Engineer: The target is VP20, a protein of the virus phiCh1, and the binder is an antibody Fv, numbered sequentially along each chain.

Target: MTDRDITEYEEQEWPIEEGETQSEIEYEFLNGGSMKYLVQDPETETIMSFIAPQMGEEEKTQSERQFELNRDSIVAPELTMERWRDLRTADQIGLTNEVSEAIGLDRVLGNAVDSRDHLPDELLPE

Starting design: VH: QVQLVQSGAEVKKPGSSVKVSCKASGGFFSNDFISWVRQAPGQGLEWMGSIAPFFGIANYAQKFQGRVTITADESTSTAYMELSSLRSEDTAVYYCARDFGGILYHWGQGTLVTVSS VL: DIQMTQSPSSVSASVGDRVTITCRASQGIGDYLNWYQQKPGKAPKLLIYAAYPLFSGVPSRFSGSGSGTDFTLTISSLQPEDFATYYCQQFFRGTTFGQGTKVEIK

Computed backbone of the complex, before any changes:
């Protein structure tokens, strides 16, 4: 049966507003400085590229994958390659962890007991 | 104390397959992979591959492409590594580890797999 | 593949000695290097990640240094419990371990 009137469905107001998926994080760098970032969900392709490492001649480095995730997720302030190169590797890793949590990977997929005590916080220097 | 618990030792014949399990006590973490690393008797460590458990996406070292399959069961928080066409040089202890971006920060106890005729 | 070469293959030292282990990468890897300790019959344990930060619970006598291709793990005052084999591991592109350095207490 395909003669339903679809007008009622099409007249509904779209309930999602621009920017609704944005959130704020604050990251403390190894040197003790800090920065607030406005973060939003990136395109699915960006997420899949980050989690699906490749082996062989064309494999991106960890730094490249991390940069791309952060660049595509951070709305402000802009993360440029110059700023990325200023970071020690531990700060690159730490910022990536905070951004990945903010874009919902941790919450959507679920975690067991207190995942924040295990890897990202324990690996980052005080 | 041990957050990754692996299945018990196995004795296998050449040409067969082995499937080792790794239960993540406390569950999988969304930012983590589970990596598999083996160590032949008296030898060093050799990375075999990893899986992002919630996405079901696995990556393999080129040496093991075609012989290794890594899977995960989210409902039981268990990862699996299956190695096929076993040879005597596959005799090793097989470890799983929680892997954050290439940092293997917590390891299972290891599973000895012995391949002999 | 990025090759990791450790030296020495083994070292015999006394309690209190300063022990230095080196690791060389076949190409530049920035600070993308980890150090692990493995005692006989046990799984490896992470000591140092990203060249120098200590993993949680690791004693301060362990330190890491280096960048690019040449890296060093130092034990400032060797203790009896430091008898183990030490591995470096790059994670710049894929994952590769060094062949290991065995530290023996005299």

Where is the site?

Analyst: It includes hydrophobic helix surfaces around target I51 and I93, a polar stretch from E59 to Q66, the charged R88, and residues from L105 to L123. All structures and binding outcomes here are computed by a model, not measured.

Engineer: What does the first step, VH F54->I in CDR-H2, do?

Analyst: It leaves the design about as likely to bind, by the model. Isoleucine rests against target L109 as phenylalanine does, although neighbouring VH F55 loses touch with target I47. The edit is not kept.

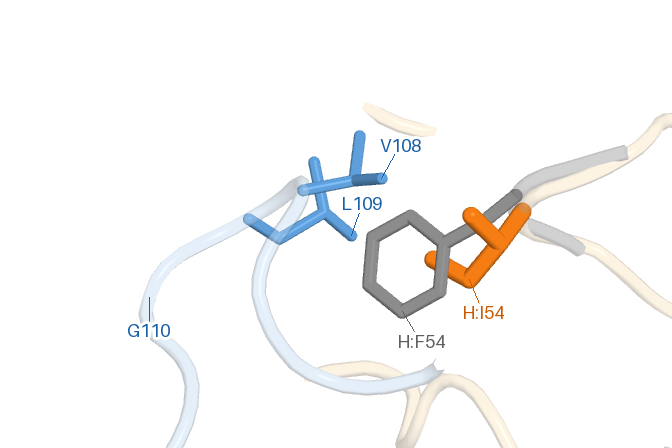
VH F54->I, with the old side chain gray, the new one orange, and target V108, L109 and G110 blue. Each close-up shows one of several predicted models, with close polar atoms joined by dashes; some don't hold up in repeat predictions, and the text doesn't count them.

Engineer: And VL Y52->H, in CDR-L2?

Analyst: The predicted chance of binding hardly moves. Tyrosine lies against target R88 and hydrogen-bonds to it, whereas the smaller histidine only grazes it. That hydrogen bond seems dispensable, but with no gain, tyrosine stays.

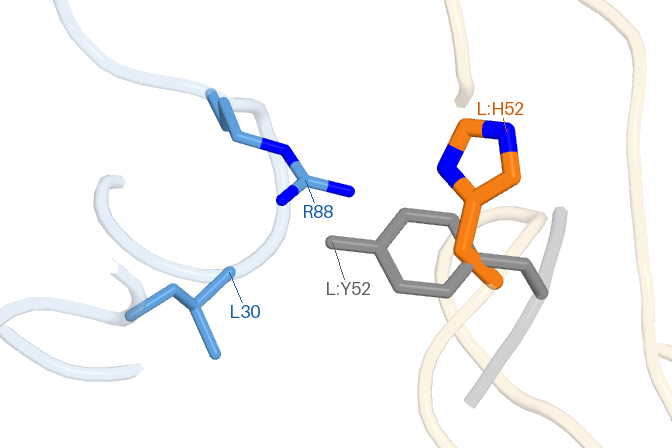
VL Y52->H beside target L30 and R88.

Engineer: What about VH F54->L?

Analyst: Binding is no more or less likely, by the model, so the edit is dropped. Leucine also meets target L109, while elsewhere VH F100 loses target I93. Three hydrophobic side chains serve equally here, suggesting that the ring is optional.

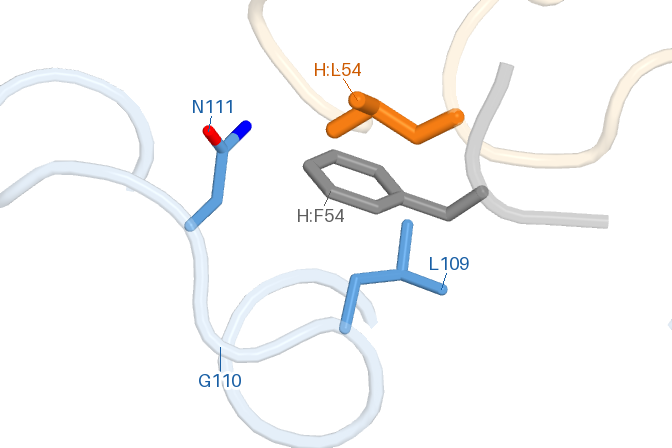
VH F54->L near target L109, G110 and N111.

Engineer: How does VH F100->L fare in CDR-H3?

Analyst: The model rates it level with the start. Phenylalanine touches target I93, N97, L119 and L123, and leucine keeps only the last two. The pose shifts: VL F55 trades target L123 for P120, and VL Y49 loses its hydrogen bond to the L123 backbone. Phenylalanine is retained.

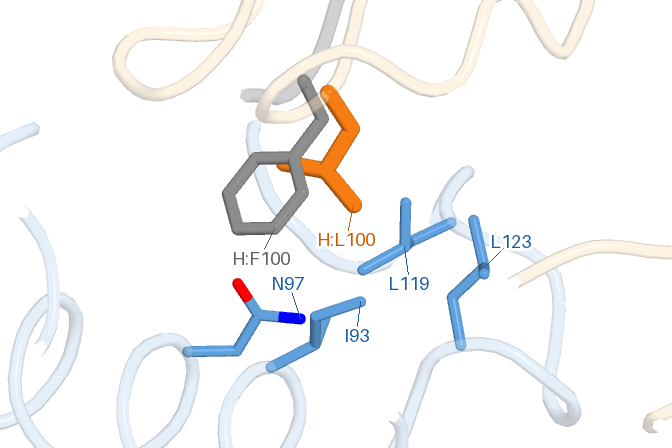
VH F100->L with target I93, N97, L119 and L123.

Engineer: What happens with VL F91->L, in CDR-L3?

Analyst: Predicted binding is about as likely as before, and the edit is set aside. Phenylalanine sits against target I93, while leucine merely brushes target Q62. The lost contact apparently matters little, perhaps because CDR-H3 also covers I93.

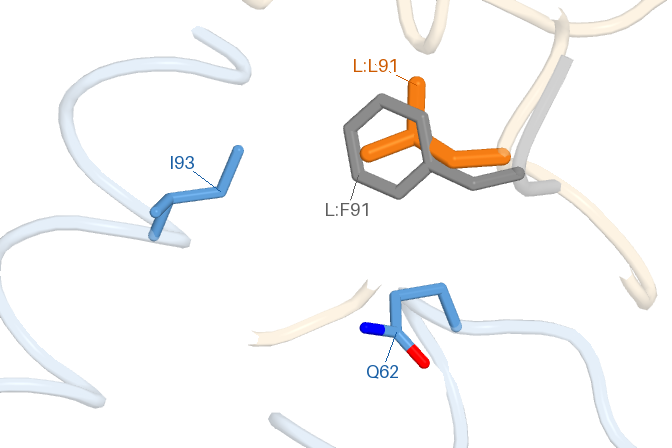
VL F91->L near target Q62 and I93.

Engineer: And VL D31->Y, in CDR-L1?

Analyst: That design is far less likely to bind, by the model, and is discarded. Aspartate forms a salt bridge with target R88 and touches T89. With tyrosine, the antibody has no reliable placement. Replacing a charge partner for arginine with a bulky neutral ring is a plausible cause.

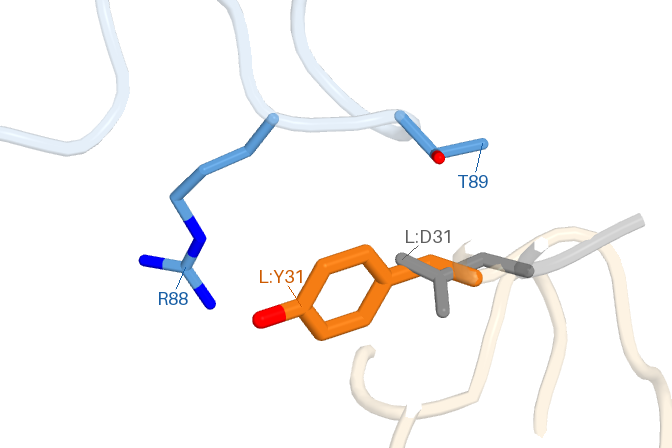
VL D31->Y beside target R88 and T89.

Engineer: What comes of VH F55->Y, in CDR-H2?

Analyst: The modelled likelihood of binding holds steady. Phenylalanine lies across target I47, M48, I51, L105 and L109, but the more polar tyrosine keeps just I47 and I51. In a shifted pose, VH F29 reaches target V108, VH N31 touches target L105 and hydrogen-bonds to the D106 backbone, and VH F100 leaves target L119. Gains may offset losses. The start remains the best design so far.

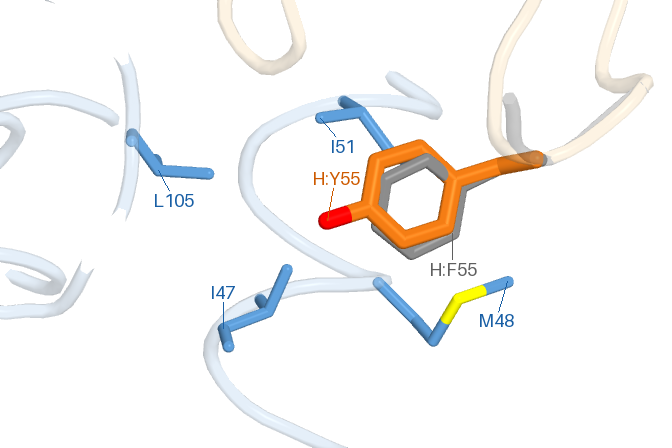
VH F55->Y with target I47, M48, I51 and L105, the old binder laid onto the new pose.

Engineer: How about VL F91->R?

Analyst: Binding becomes much less likely, by the model, so phenylalanine stays. Its contact with target I93 gives way to a complex too uncertain to interpret. Since leucine loses that contact harmlessly, the likelier problem is putting a long, charged side chain beside a hydrophobic surface.

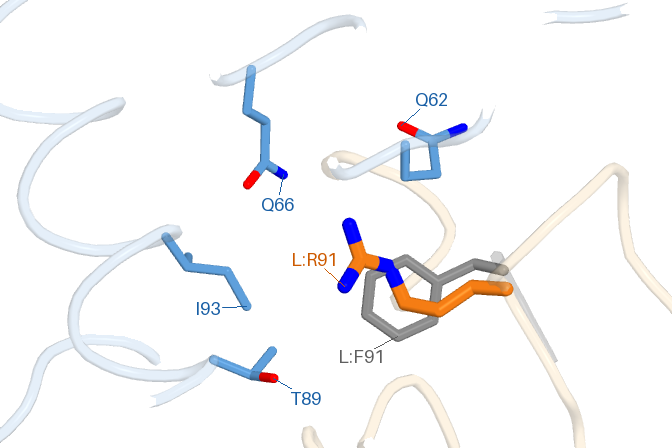
VL F91->R among target Q62, Q66, T89 and I93.

Engineer: What does VH F100->E do?

Analyst: It makes no real difference to the predicted chance of binding and is not adopted. As the pose shifts, glutamate leaves phenylalanine's partners for target R107 and L109, hydrogen-bonding to the backbone of V108 and L109. VL Y49 and VL F55 both lose target L123. The new polar contacts may compensate.

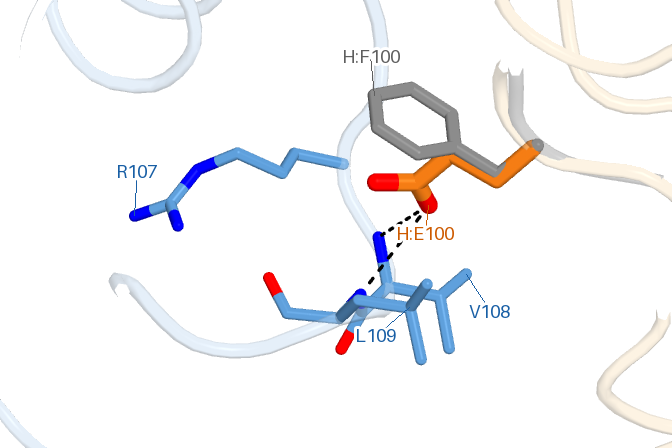
VH F100->E with target R107, V108 and L109, the old binder laid onto the new pose.

Engineer: And VH F100->Y?

Analyst: By the model, it is about as likely to bind as the start. Tyrosine keeps target N97, L119 and L123 and adds a hydrogen bond to N97, but lacks the I93 contact. The position appears tolerant, and phenylalanine stays.

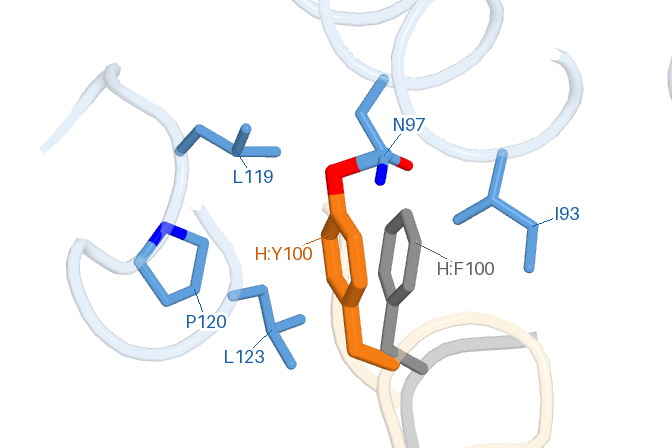
VH F100->Y with target I93, N97, L119, P120 and L123.

Engineer: What about VL D31->E?

Analyst: This design is more likely to bind, by the model, and becomes the best design so far. Glutamate preserves the salt bridge to target R88 and the contact with T89, and adds a hydrogen bond to the T89 backbone. Taken with the tyrosine result, this suggests that the site favors an acid, and that one extra methylene gives useful reach.

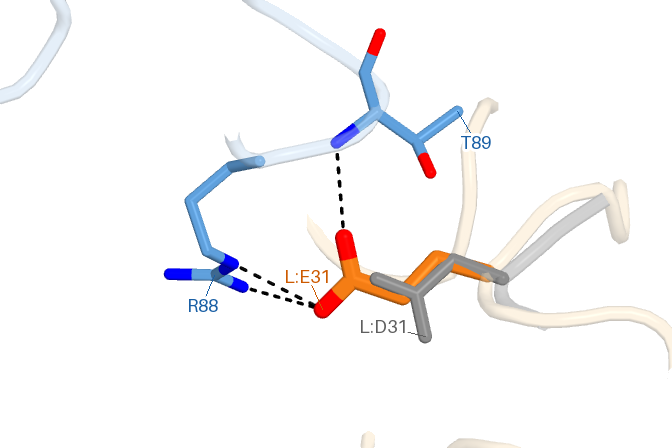
VL D31->E beside target R88 and T89.

Engineer: With VL E31 carried forward, how does the adjacent VL Y32->D fare?

Analyst: The predicted chance of binding falls steeply, and the edit is rejected. Tyrosine fits against target Q62, S63 and T89 while hydrogen-bonding to Q66 and Q92. With aspartate, the model settles on no dependable arrangement. A short acid probably cannot replace either the ring's surface or the hydroxyl's reach.

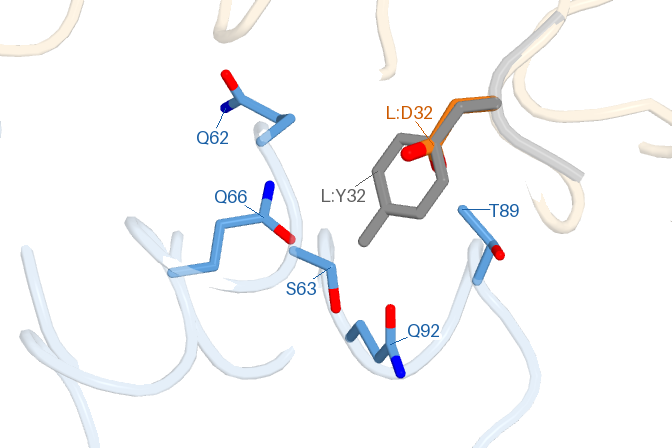
VL Y32->D with target Q62, S63, Q66, T89 and Q92, the variant laid onto the earlier design's pose.

Engineer: And VL A50->Y, in CDR-L2?

Analyst: The model finds it far less likely to bind than the best design so far. Alanine nestles against target T89 and A90, whereas the tyrosine variant cannot be placed with confidence. There is probably no room for a ring so close to the helix, and alanine stays.

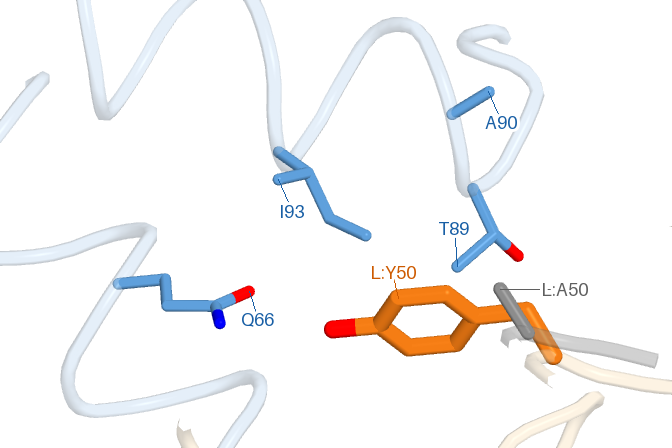
VL A50->Y near target Q66, T89, A90 and I93.

Engineer: What happens with VH G101->L, in CDR-H3?

Analyst: Binding is more likely, by the model, making this the best design so far. Glycine offers only a backbone hydrogen bond to target Q62. Leucine keeps it and presses its side chain against target F50, Q62, Q66, I93 and T96. The pose shifts, with VH F55 picking up target M48 and VH F100 losing target L123. Leucine seems to fill a partly hydrophobic hollow that glycine leaves empty.

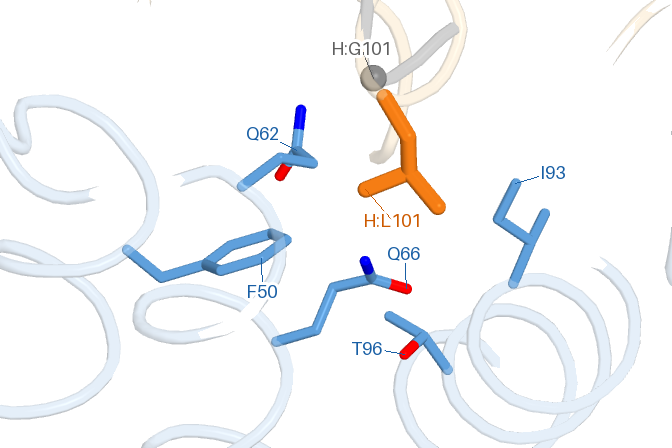
VH G101->L among target F50, Q62, Q66, I93 and T96.

Engineer: On top of both kept edits, what does VL R93->Y do in CDR-L3?

Analyst: The likelihood of binding is essentially unchanged in the model, so arginine stays. In this design it touches only target E59, while tyrosine spreads over E59, K60 and T61. VH F54 also gains target L109, and target Q54 gains a contact with VH N59 and a hydrogen bond with the VH Y60 backbone. The contacts do not explain the lack of benefit.

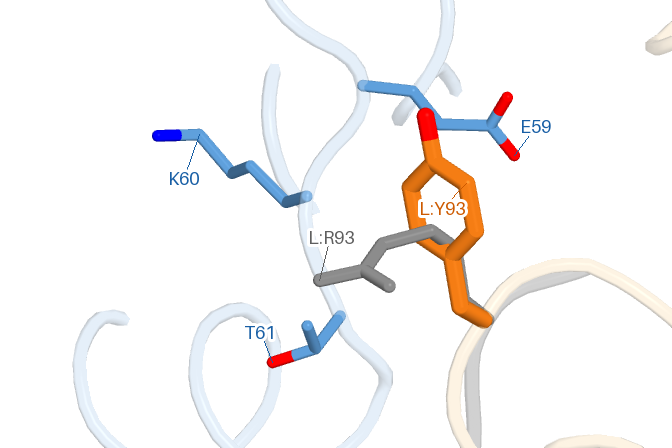
VL R93->Y beside target E59, K60 and T61.

Engineer: And its neighbour, VL G94->N?

Analyst: It ties with the best design so far for predicted binding and is not kept. Glycine hydrogen-bonds to target E59 through its backbone, and asparagine bonds to both Q54 and E59. VH N59 and the VH Y60 backbone again engage target Q54. Such bonds may do little more than replace those made with water.

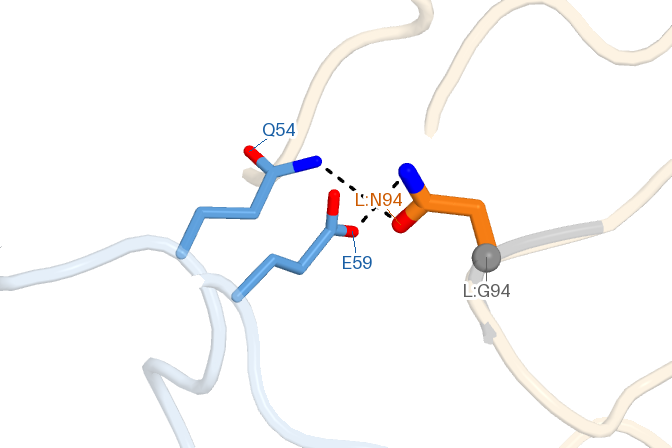
VL G94->N near target Q54 and E59.

Engineer: Which design is best overall?

Analyst: The one carrying VL D31->E and VH G101->L. By the model, it is far more likely to bind than the start, and its interface is predicted with confidence.

Final design: VH: QVQLVQSGAEVKKPGSSVKVSCKASGGFFSNDFISWVRQAPGQGLEWMGSIAPFFGIANYAQKFQGRVTITADESTSTAYMELSSLRSEDTAVYYCARDFLGILYHWGQGTLVTVSS VL: DIQMTQSPSSVSASVGDRVTITCRASQGIGEYLNWYQQKPGKAPKLLIYAAYPLFSGVPSRFSGSGSGTDFTLTISSLQPEDFATYYCQQFFRGTTFGQGTKVEIK

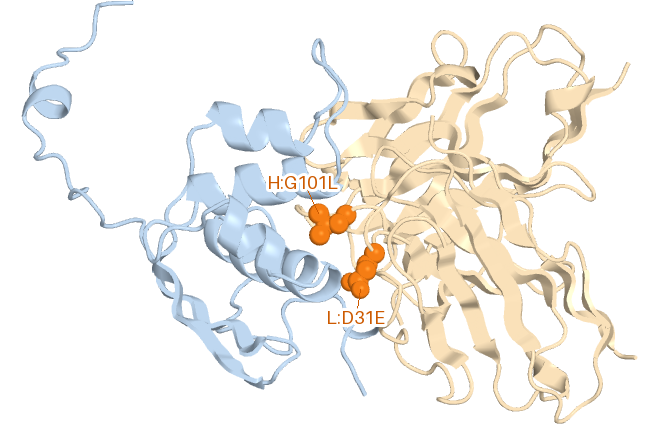
The final complex, with the target pale blue, the binder pale orange, and the side chains from VL D31->E and VH G101->L as orange spheres.

Engineer: What does this target want from a binder?

Analyst: The predictions favor a close fit around target R88 to I93 and the nearby Q62 and Q66. That means an acid at VL 31, preferably glutamate, tyrosine at VL 32 for packing and hydrogen bonds, a small residue at VL 50, a hydrophobic one at VL 91, and leucine at VH 101 reaching target F50 and I93. VH F55 and VH I57 cover the hydrophobic patch around target I51.

The model disfavors tyrosine at VL 31 or VL 50, aspartate at VL 32 and arginine at VL 91. It tolerates the edits tried at VH 54, 55 and 100 and at VL 52, 93 and 94, but predicts no gain from them, even where they add contacts.